Side-chain substitutions in a nanobody directed at ClpS

The target is ClpS from Chloroflexota, an adapter protein that delivers substrates to the ATP-dependent Clp protease. The modelled binding site spans the end of a helix, nearby loops and adjoining strands.

Target sequence: MYQTRMSVAHDTDIEKEQATRQDEAIEPRWKVIAHDDPVTTMEFVVRIMVQVFKKPHVFAEAIMWQVHNEGLSVVDTLPKTEAERRVKIATMAARLEGFPFRFTLEPAD

Starting nanobody (VHH) sequence: QLQLVESGGGLVQAGGSMRLSCAASRNIIRYRMGWHRQAPGKQRELVAKIPRRSIEYADSVKGRFTISRDNTKNTVYLQMNSLKVEDTAVYYCAAKDIISGKDYWGQGTQVTVSS

The predicted pose of the binder on its target:
Amino acid sequence: MYQTRMSVAHDTDIEKEQATRQDEAIEPRWKVIAHDDPVTTMEFVVRIMVQVFKKPHVFAEAIMWQVHNEGLSVVDTLPKTEAERRVKIATMAARLEGFPFRFTLEPAD
Amino acid sequence: QLQLVESGGGLVQAGGSMRLSCAASRNIIRYRMGWHRQAPGKQRELVAKIPRRSIEYADSVKGRFTISRDNTKNTVYLQMNSLKVEDTAVYYCAAKDIISGKDYWGQGTQVTVSS
Repeated sequence: MYQTRMSVAHDTDIEKEQATRQDEAIEPRWKVIAHDDPVTTMEFVVRIMVQVFKKPHVFAEAIMWQVHNEGLSVVDTLPKTEAERRVKIATMAARLEGFPFRFTLEPAD
Repeated sequence: QLQLVESGGGLVQAGGSMRLSCAASRNIIRYRMGWHRQAPGKQRELVAKIPRRSIEYADSVKGRFTISRDNTKNTVYLQMNSLKVEDTAVYYCAAKDIISGKDYWGQGTQVTVSS
């Protein structure tokens, strides 16, 4: 679903990425913070980091271990609109699999 | 910003026990809390740190010291058992903000272990 949209490489997708870059230049950046819980599996966390946040697998595993060991992790720093969009996608995916996995946002500065 | 205040230090005989407390001025849930110590003429060294789940101890104290945290009281503890003269040091509470990466330190509390 999200992956299908991200796998399409057209001029429209390039324009959206360029527009997102322009928004990043003027829009404040926000930290995406993932939080631990007793139900969400480690495998699911890694999968979300790869599929939604586009992390290479080794970095996705590092984020998963930090969530487990520290209780939370900074997943990414993004313009606010993009951060909200990705958090919504990840949260919906978690709920569909029955996981209470959750994110918070705070300004990066 | 975040203030850390250690208490519970003092004089104790070798083989004895002592409990240190670290009170934080605000909620500590997003912080990795820990204890460090510095003996006279030596470098400061990690004693224990307690993220949410994976506790780590220095090899020299493993099995003798126990770190714990009470997030509802914003307090971290260090239970020190089977104390040795070599444990004599100033003990510092430390916090790292996992989000910002900033470090905070207390002023320290003296622990003296007499033979």

Residues are numbered sequentially along each chain, without an antibody numbering scheme. On the target, Q66 through E70 are helical, D36 and G71 lie in loops, and K31, I33, L72, V74 and E106 lie in strands. All structures and binding outcomes described here are computed rather than measured.

In the starting nanobody, R30 and R32 of CDR1 form salt bridges with target E106 and E70, respectively. In CDR2, R52 rests against target E70 and G71, while R53 reaches D36, H68 and N69. I98 and I99 of CDR3 lie mainly over the strands. Each mutant is compared with the parent sequence, meaning the best design up to that point.

1. R32Y is predicted to bind far worse. The CDR1 arginine pairs with target E70 in the parent sequence, whereas the mutant cannot be placed reliably on ClpS. Tyrosine can donate a hydrogen bond but has no positive charge, which suggests that charge pairing matters here. R32 stays.

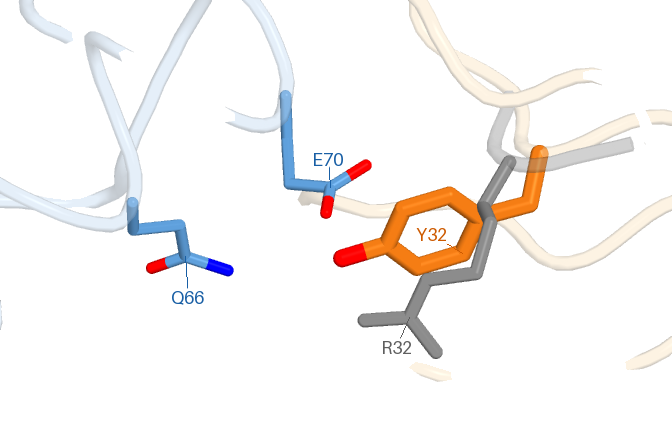
R32Y beside target Q66 and E70, with the old side chain in gray, the new one in orange and target residues in blue. Dashes in these pictures mark polar contacts in a single prediction; the text goes by what most predictions agree on, which may be fewer bonds.

2. With I98L and I99E, the modelled interaction gets much weaker. In CDR3, I98 contacts target E70 and L72, and I99 nestles among K31, I33, V74 and E106. The mutant's position is uncertain. A glutamate may be costly beside hydrophobic residues and acidic E106, although its effect cannot be separated from that of I98L. Both isoleucines are retained.

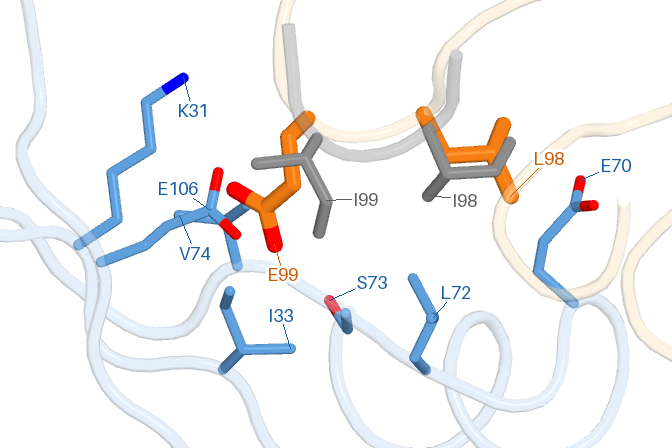
I98L and I99E laid onto the parent pose, with target K31, I33, E70, L72, S73, V74 and E106.

3. P51L and R53F together lower predicted affinity. In CDR2, P51 only grazes target N69 and E70, but R53 forms a salt bridge with D36 and a hydrogen bond to the H68 backbone. A phenylalanine side chain can make neither, a plausible explanation, though the mutant has no dependable bound model and leucine may contribute. Neither substitution is kept.

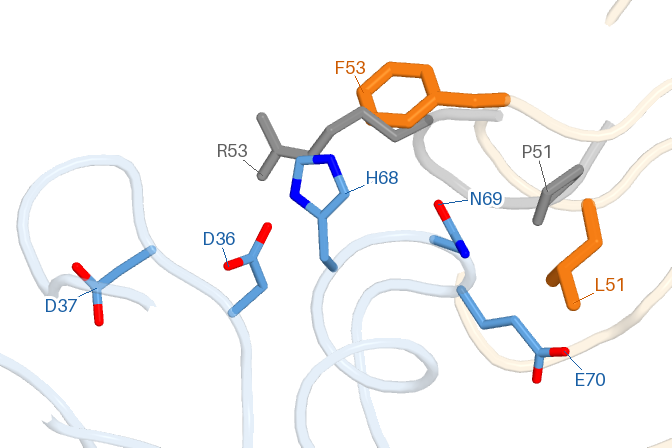
P51L and R53F near target D36, D37, H68, N69 and E70.

4. The mutant carrying I29V, R52K and S54Y is predicted to bind better. K52 preserves the arginine's contacts with target E70 and G71, adding a salt bridge to D36 and a backbone hydrogen bond with N69. Y54 leans against N69, where serine had no persistent contact, and binder R53 gains a hydrogen bond to target H68. Position 29 makes no lasting contact either way, so the CDR2 changes are the likelier contributors, but none is isolated. All three enter the parent sequence.

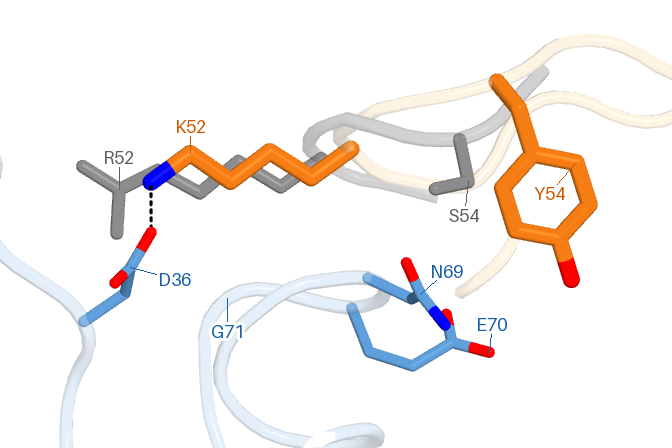
R52K and S54Y with target D36, N69, E70 and G71.

5. Combining R30G, R32Q and K52L sharply reduces predicted binding. The replaced side chains form salt bridges with target E106, E70 and D36, respectively, and no reliable complex emerges without them. Losing so much positive charge opposite an acidic surface probably accounts for the result, though the individual shares are unknown. The parent sequence stands.

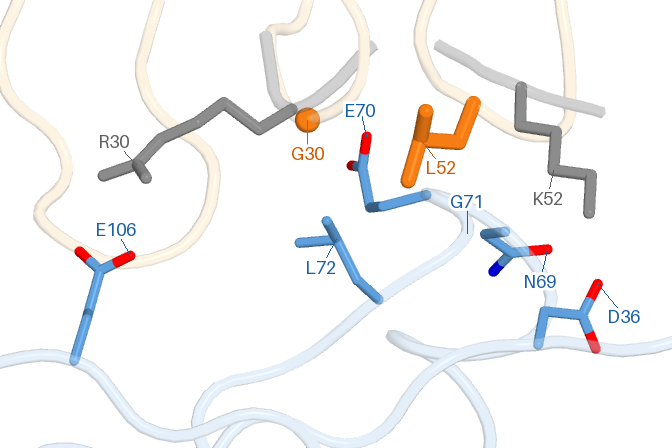
K52L and R30G laid onto the parent pose, with target D36, N69, E70, G71, L72 and E106.

6. For R30L with S100G, predicted affinity is far lower. Binder R30 pairs with target E106, while S100 in CDR3 merely brushes K31. The mutant's contacts cannot be assigned with confidence. Leucine's inability to form a salt bridge is the more obvious liability, but glycine could also loosen CDR3. Both substitutions are dropped.

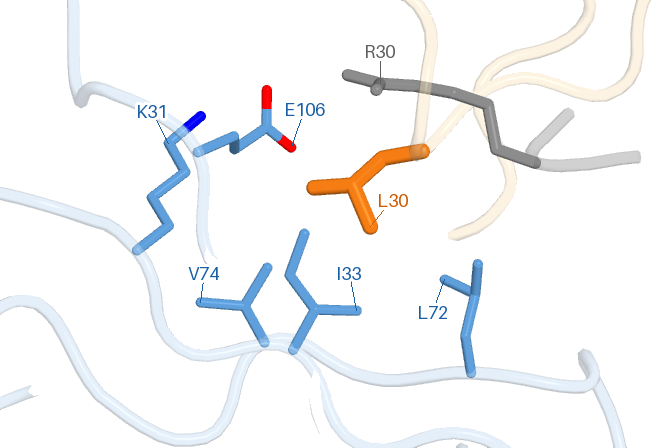
R30L among target K31, I33, L72, V74 and E106.

7. Y54H and S100T improve predicted binding. H54 forms a hydrogen bond to target N69, against which the tyrosine only rested, and T100 remains as marginal to target K31 as serine was. The smaller, polar imidazole ring may suit the asparagine better, though the pair is only assessed together. This mutant becomes the parent sequence.

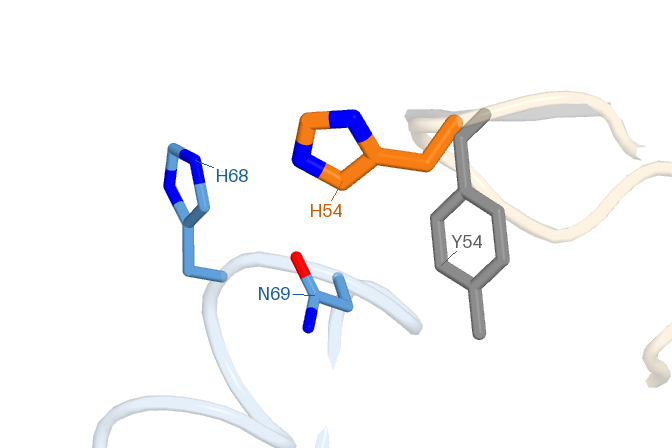
Y54H next to target H68 and N69.

8. R30N makes the modelled interaction much weaker. The parent's salt bridge to target E106 gives way to a complex too uncertain to interpret. Because this substitution comes alone, it implicates binder position 30 directly: asparagine is polar, but apparently too short or too neutral to stand in for arginine. R30 is retained.

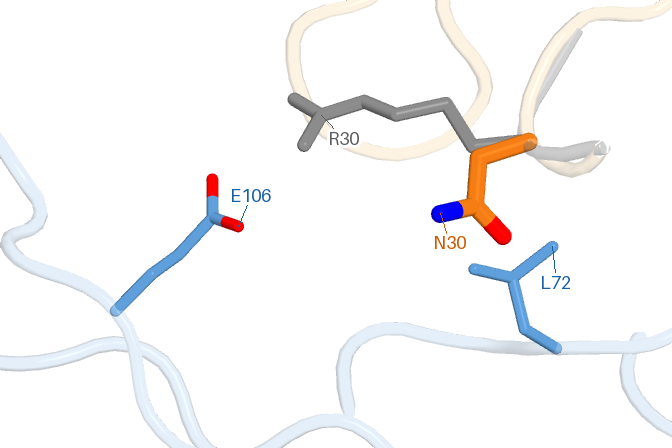
R30N laid onto the parent pose, with target L72 and E106.

9. With R53Y, H54L and I99M, the nanobody is predicted to bind far worse. Tyrosine cannot reproduce the R53 salt bridge to target D36, and leucine lacks the polar ring of H54, which hydrogen-bonds to N69. Methionine puts a flexible chain where branched I99 fits against the target strands. No trustworthy arrangement is found, and any of these changes could be responsible. None is carried forward.

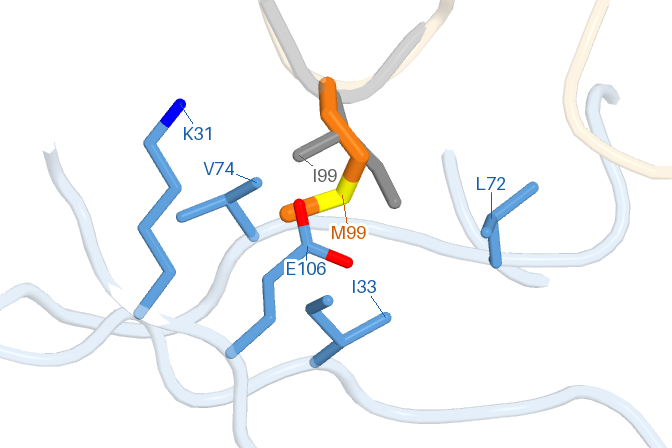
I99M laid onto the parent pose, with target K31, I33, L72, V74 and E106.

10. Pairing R53Y with I98P gives much lower predicted affinity. In the parent sequence, R53 engages target D36, H68 and N69, while I98 lies against E70 and L72; the mutant has no well-defined placement. Loss of the arginine is again a suspect, but proline also restricts the backbone and could reshape CDR3. The parent sequence is kept.

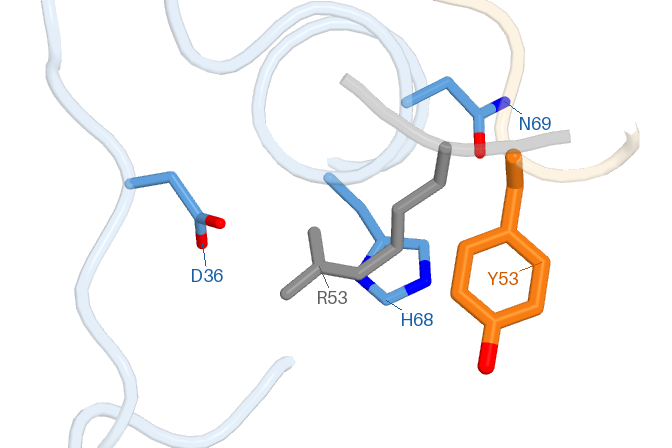
R53Y laid onto the parent pose, with target D36, H68 and N69.

11. After R32H and T100I, predicted binding is greatly reduced. Binder R32 pairs with target E70 and T100 only skims K31, but the contacts of their replacements are unresolved. Histidine is shorter than arginine and mostly uncharged at neutral pH, so the result agrees with R32Y, although T100I may add to it. Neither is adopted.

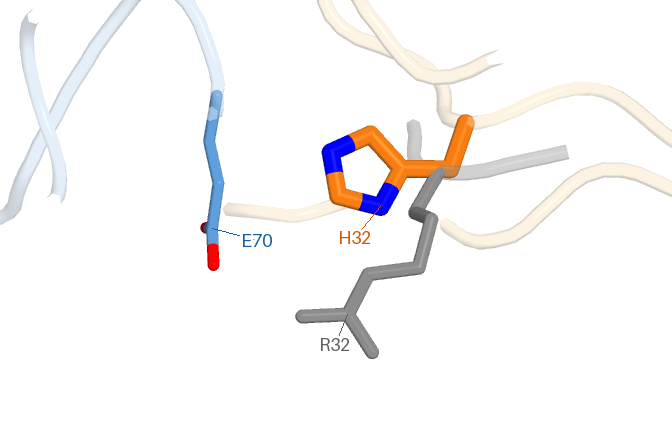
R32H opposite target E70.

12. P51G makes the modelled interaction stronger. Glycine, like proline, has only glancing contact with target N69 and E70, so its own contacts do not explain the gain. Nearby, binder H54 exchanges its earlier hydrogen bond to N69 for one between their backbones and settles against that residue, while I99 loses its packing against target K31. Added flexibility may let CDR2 fit the helix end more comfortably. G51 joins the parent sequence.

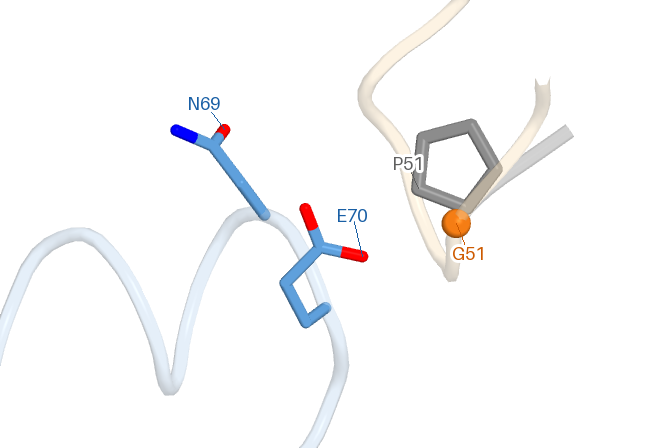
P51G alongside target N69 and E70.

13. R30T is predicted to bind much worse. In this parent sequence, R30 both touches target L72 and forms the salt bridge with E106. Threonine keeps the L72 contact and loses the salt bridge, pointing to the charge pair as the arginine's main contribution. R30 remains.

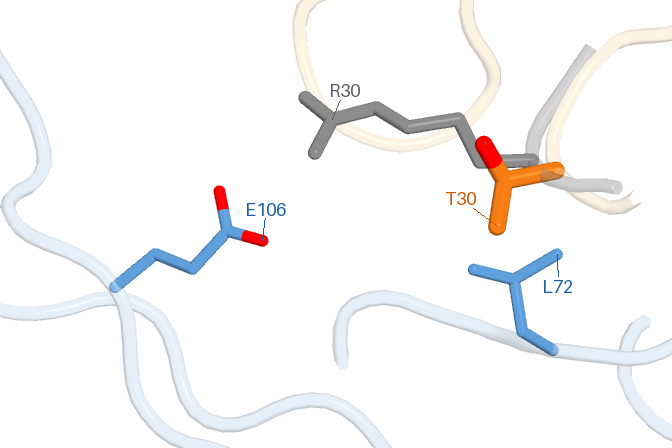
R30T with target L72 and E106.

14. R32Y combined with I99F lowers predicted affinity steeply. Binder R32 pairs with target E70, and I99 sits against I33, L72, V74 and E106; where the mutant would sit is unclear. R32Y was already very damaging alone in an earlier parent sequence, so this result says little about whether phenylalanine fits at position 99. Both substitutions are set aside.

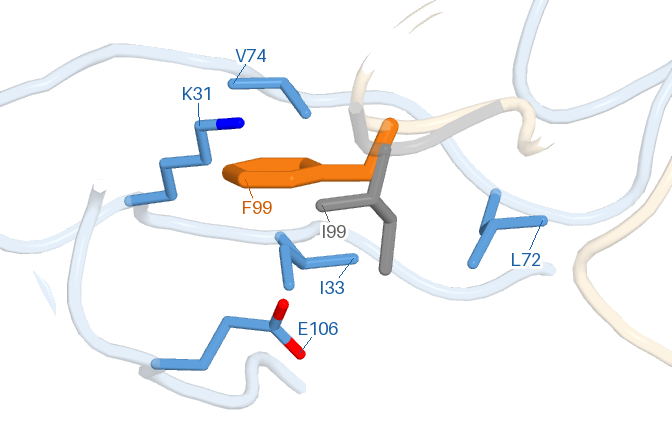
I99F laid onto the parent pose, with target K31, I33, L72, V74 and E106.

15. With K52Y, the modelled interaction gets far weaker. Tyrosine contacts target D36, N69, E70 and G71, but offers D36 a hydrogen bond in place of lysine's salt bridge. Binder positions 52 and 54 also lose their backbone hydrogen bonds with N69. The bulky, neutral ring seems to cost both charge pairing and backbone alignment, so K52 stays.

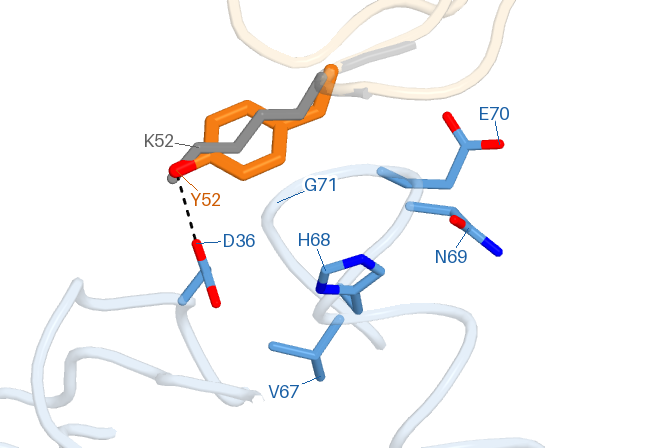
K52Y among target D36, V67, H68, N69, E70 and G71.

16. R30T, K52G and H54S together strongly reduce predicted binding. T30 still touches target L72, G52 forms backbone hydrogen bonds with N69 and E70, and S54 keeps the histidine's N69 contacts while adding a hydrogen bond to that residue's backbone. The salt bridges to E106 and D36 are gone, however, and the new bonds evidently do not compensate. R30T alone causes a large loss, leaving the other effects uncertain. The parent sequence is retained.

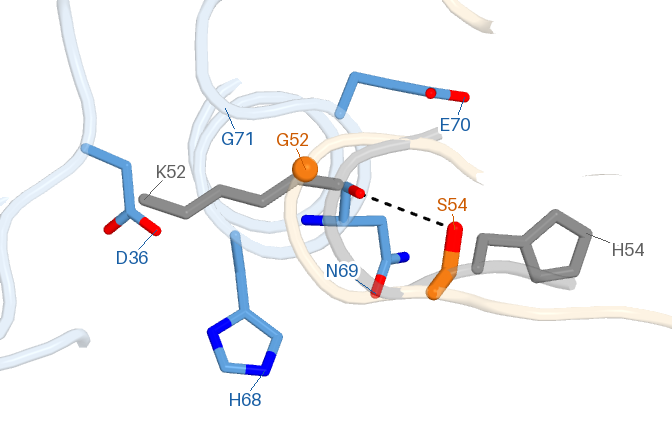
K52G and H54S with target D36, H68, N69, E70 and G71.

The best design overall is mutant 12, which carries I29V, P51G, R52K, S54H and S100T relative to the start. It is predicted to bind far better than the starting nanobody, and its interface is modelled with confidence.

Final sequence: QLQLVESGGGLVQAGGSMRLSCAASRNIVRYRMGWHRQAPGKQRELVAKIGKRHIEYADSVKGRFTISRDNTKNTVYLQMNSLKVEDTAVYYCAAKDIITGKDYWGQGTQVTVSS

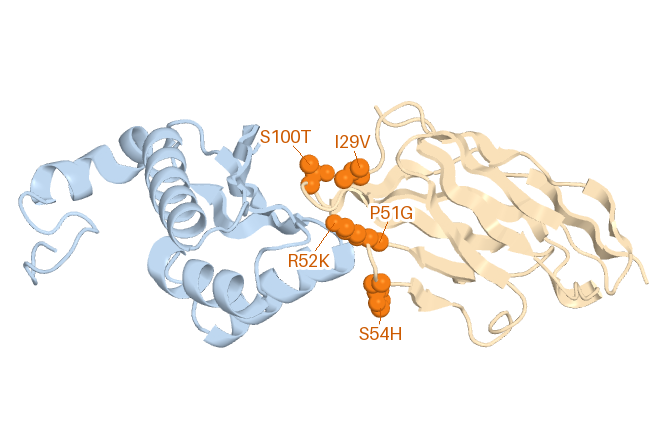
The whole final complex, with ClpS in pale blue, the nanobody in pale orange and side chains that differ from the start as orange spheres.

The predictions favor a binder that meets the acidic residues of ClpS with long, positively charged side chains: R30 for target E106, R32 for E70, and K52 and R53 for D36. Single substitutions support this at positions 30, 32 and 52, whereas R53 is replaced only in combinations. Geometry appears to matter as well, since lysine at position 52 forms a salt bridge that the starting arginine does not.

At the helix end, the favored CDR2 has glycine at position 51 and histidine at 54, with its backbone hydrogen-bonded to target N69. Over the hydrophobic patch formed by target I33, L72 and V74, the favored binder keeps the branched, nonpolar I98 and I99, although neither is varied alone. Binder positions 29 and 100 contribute little direct contact. The predictions argue most clearly against neutral replacements for the salt-bridging residues, even ones that preserve packing or add hydrogen bonds, and more tentatively against an acidic side chain or proline in place of the CDR3 isoleucines.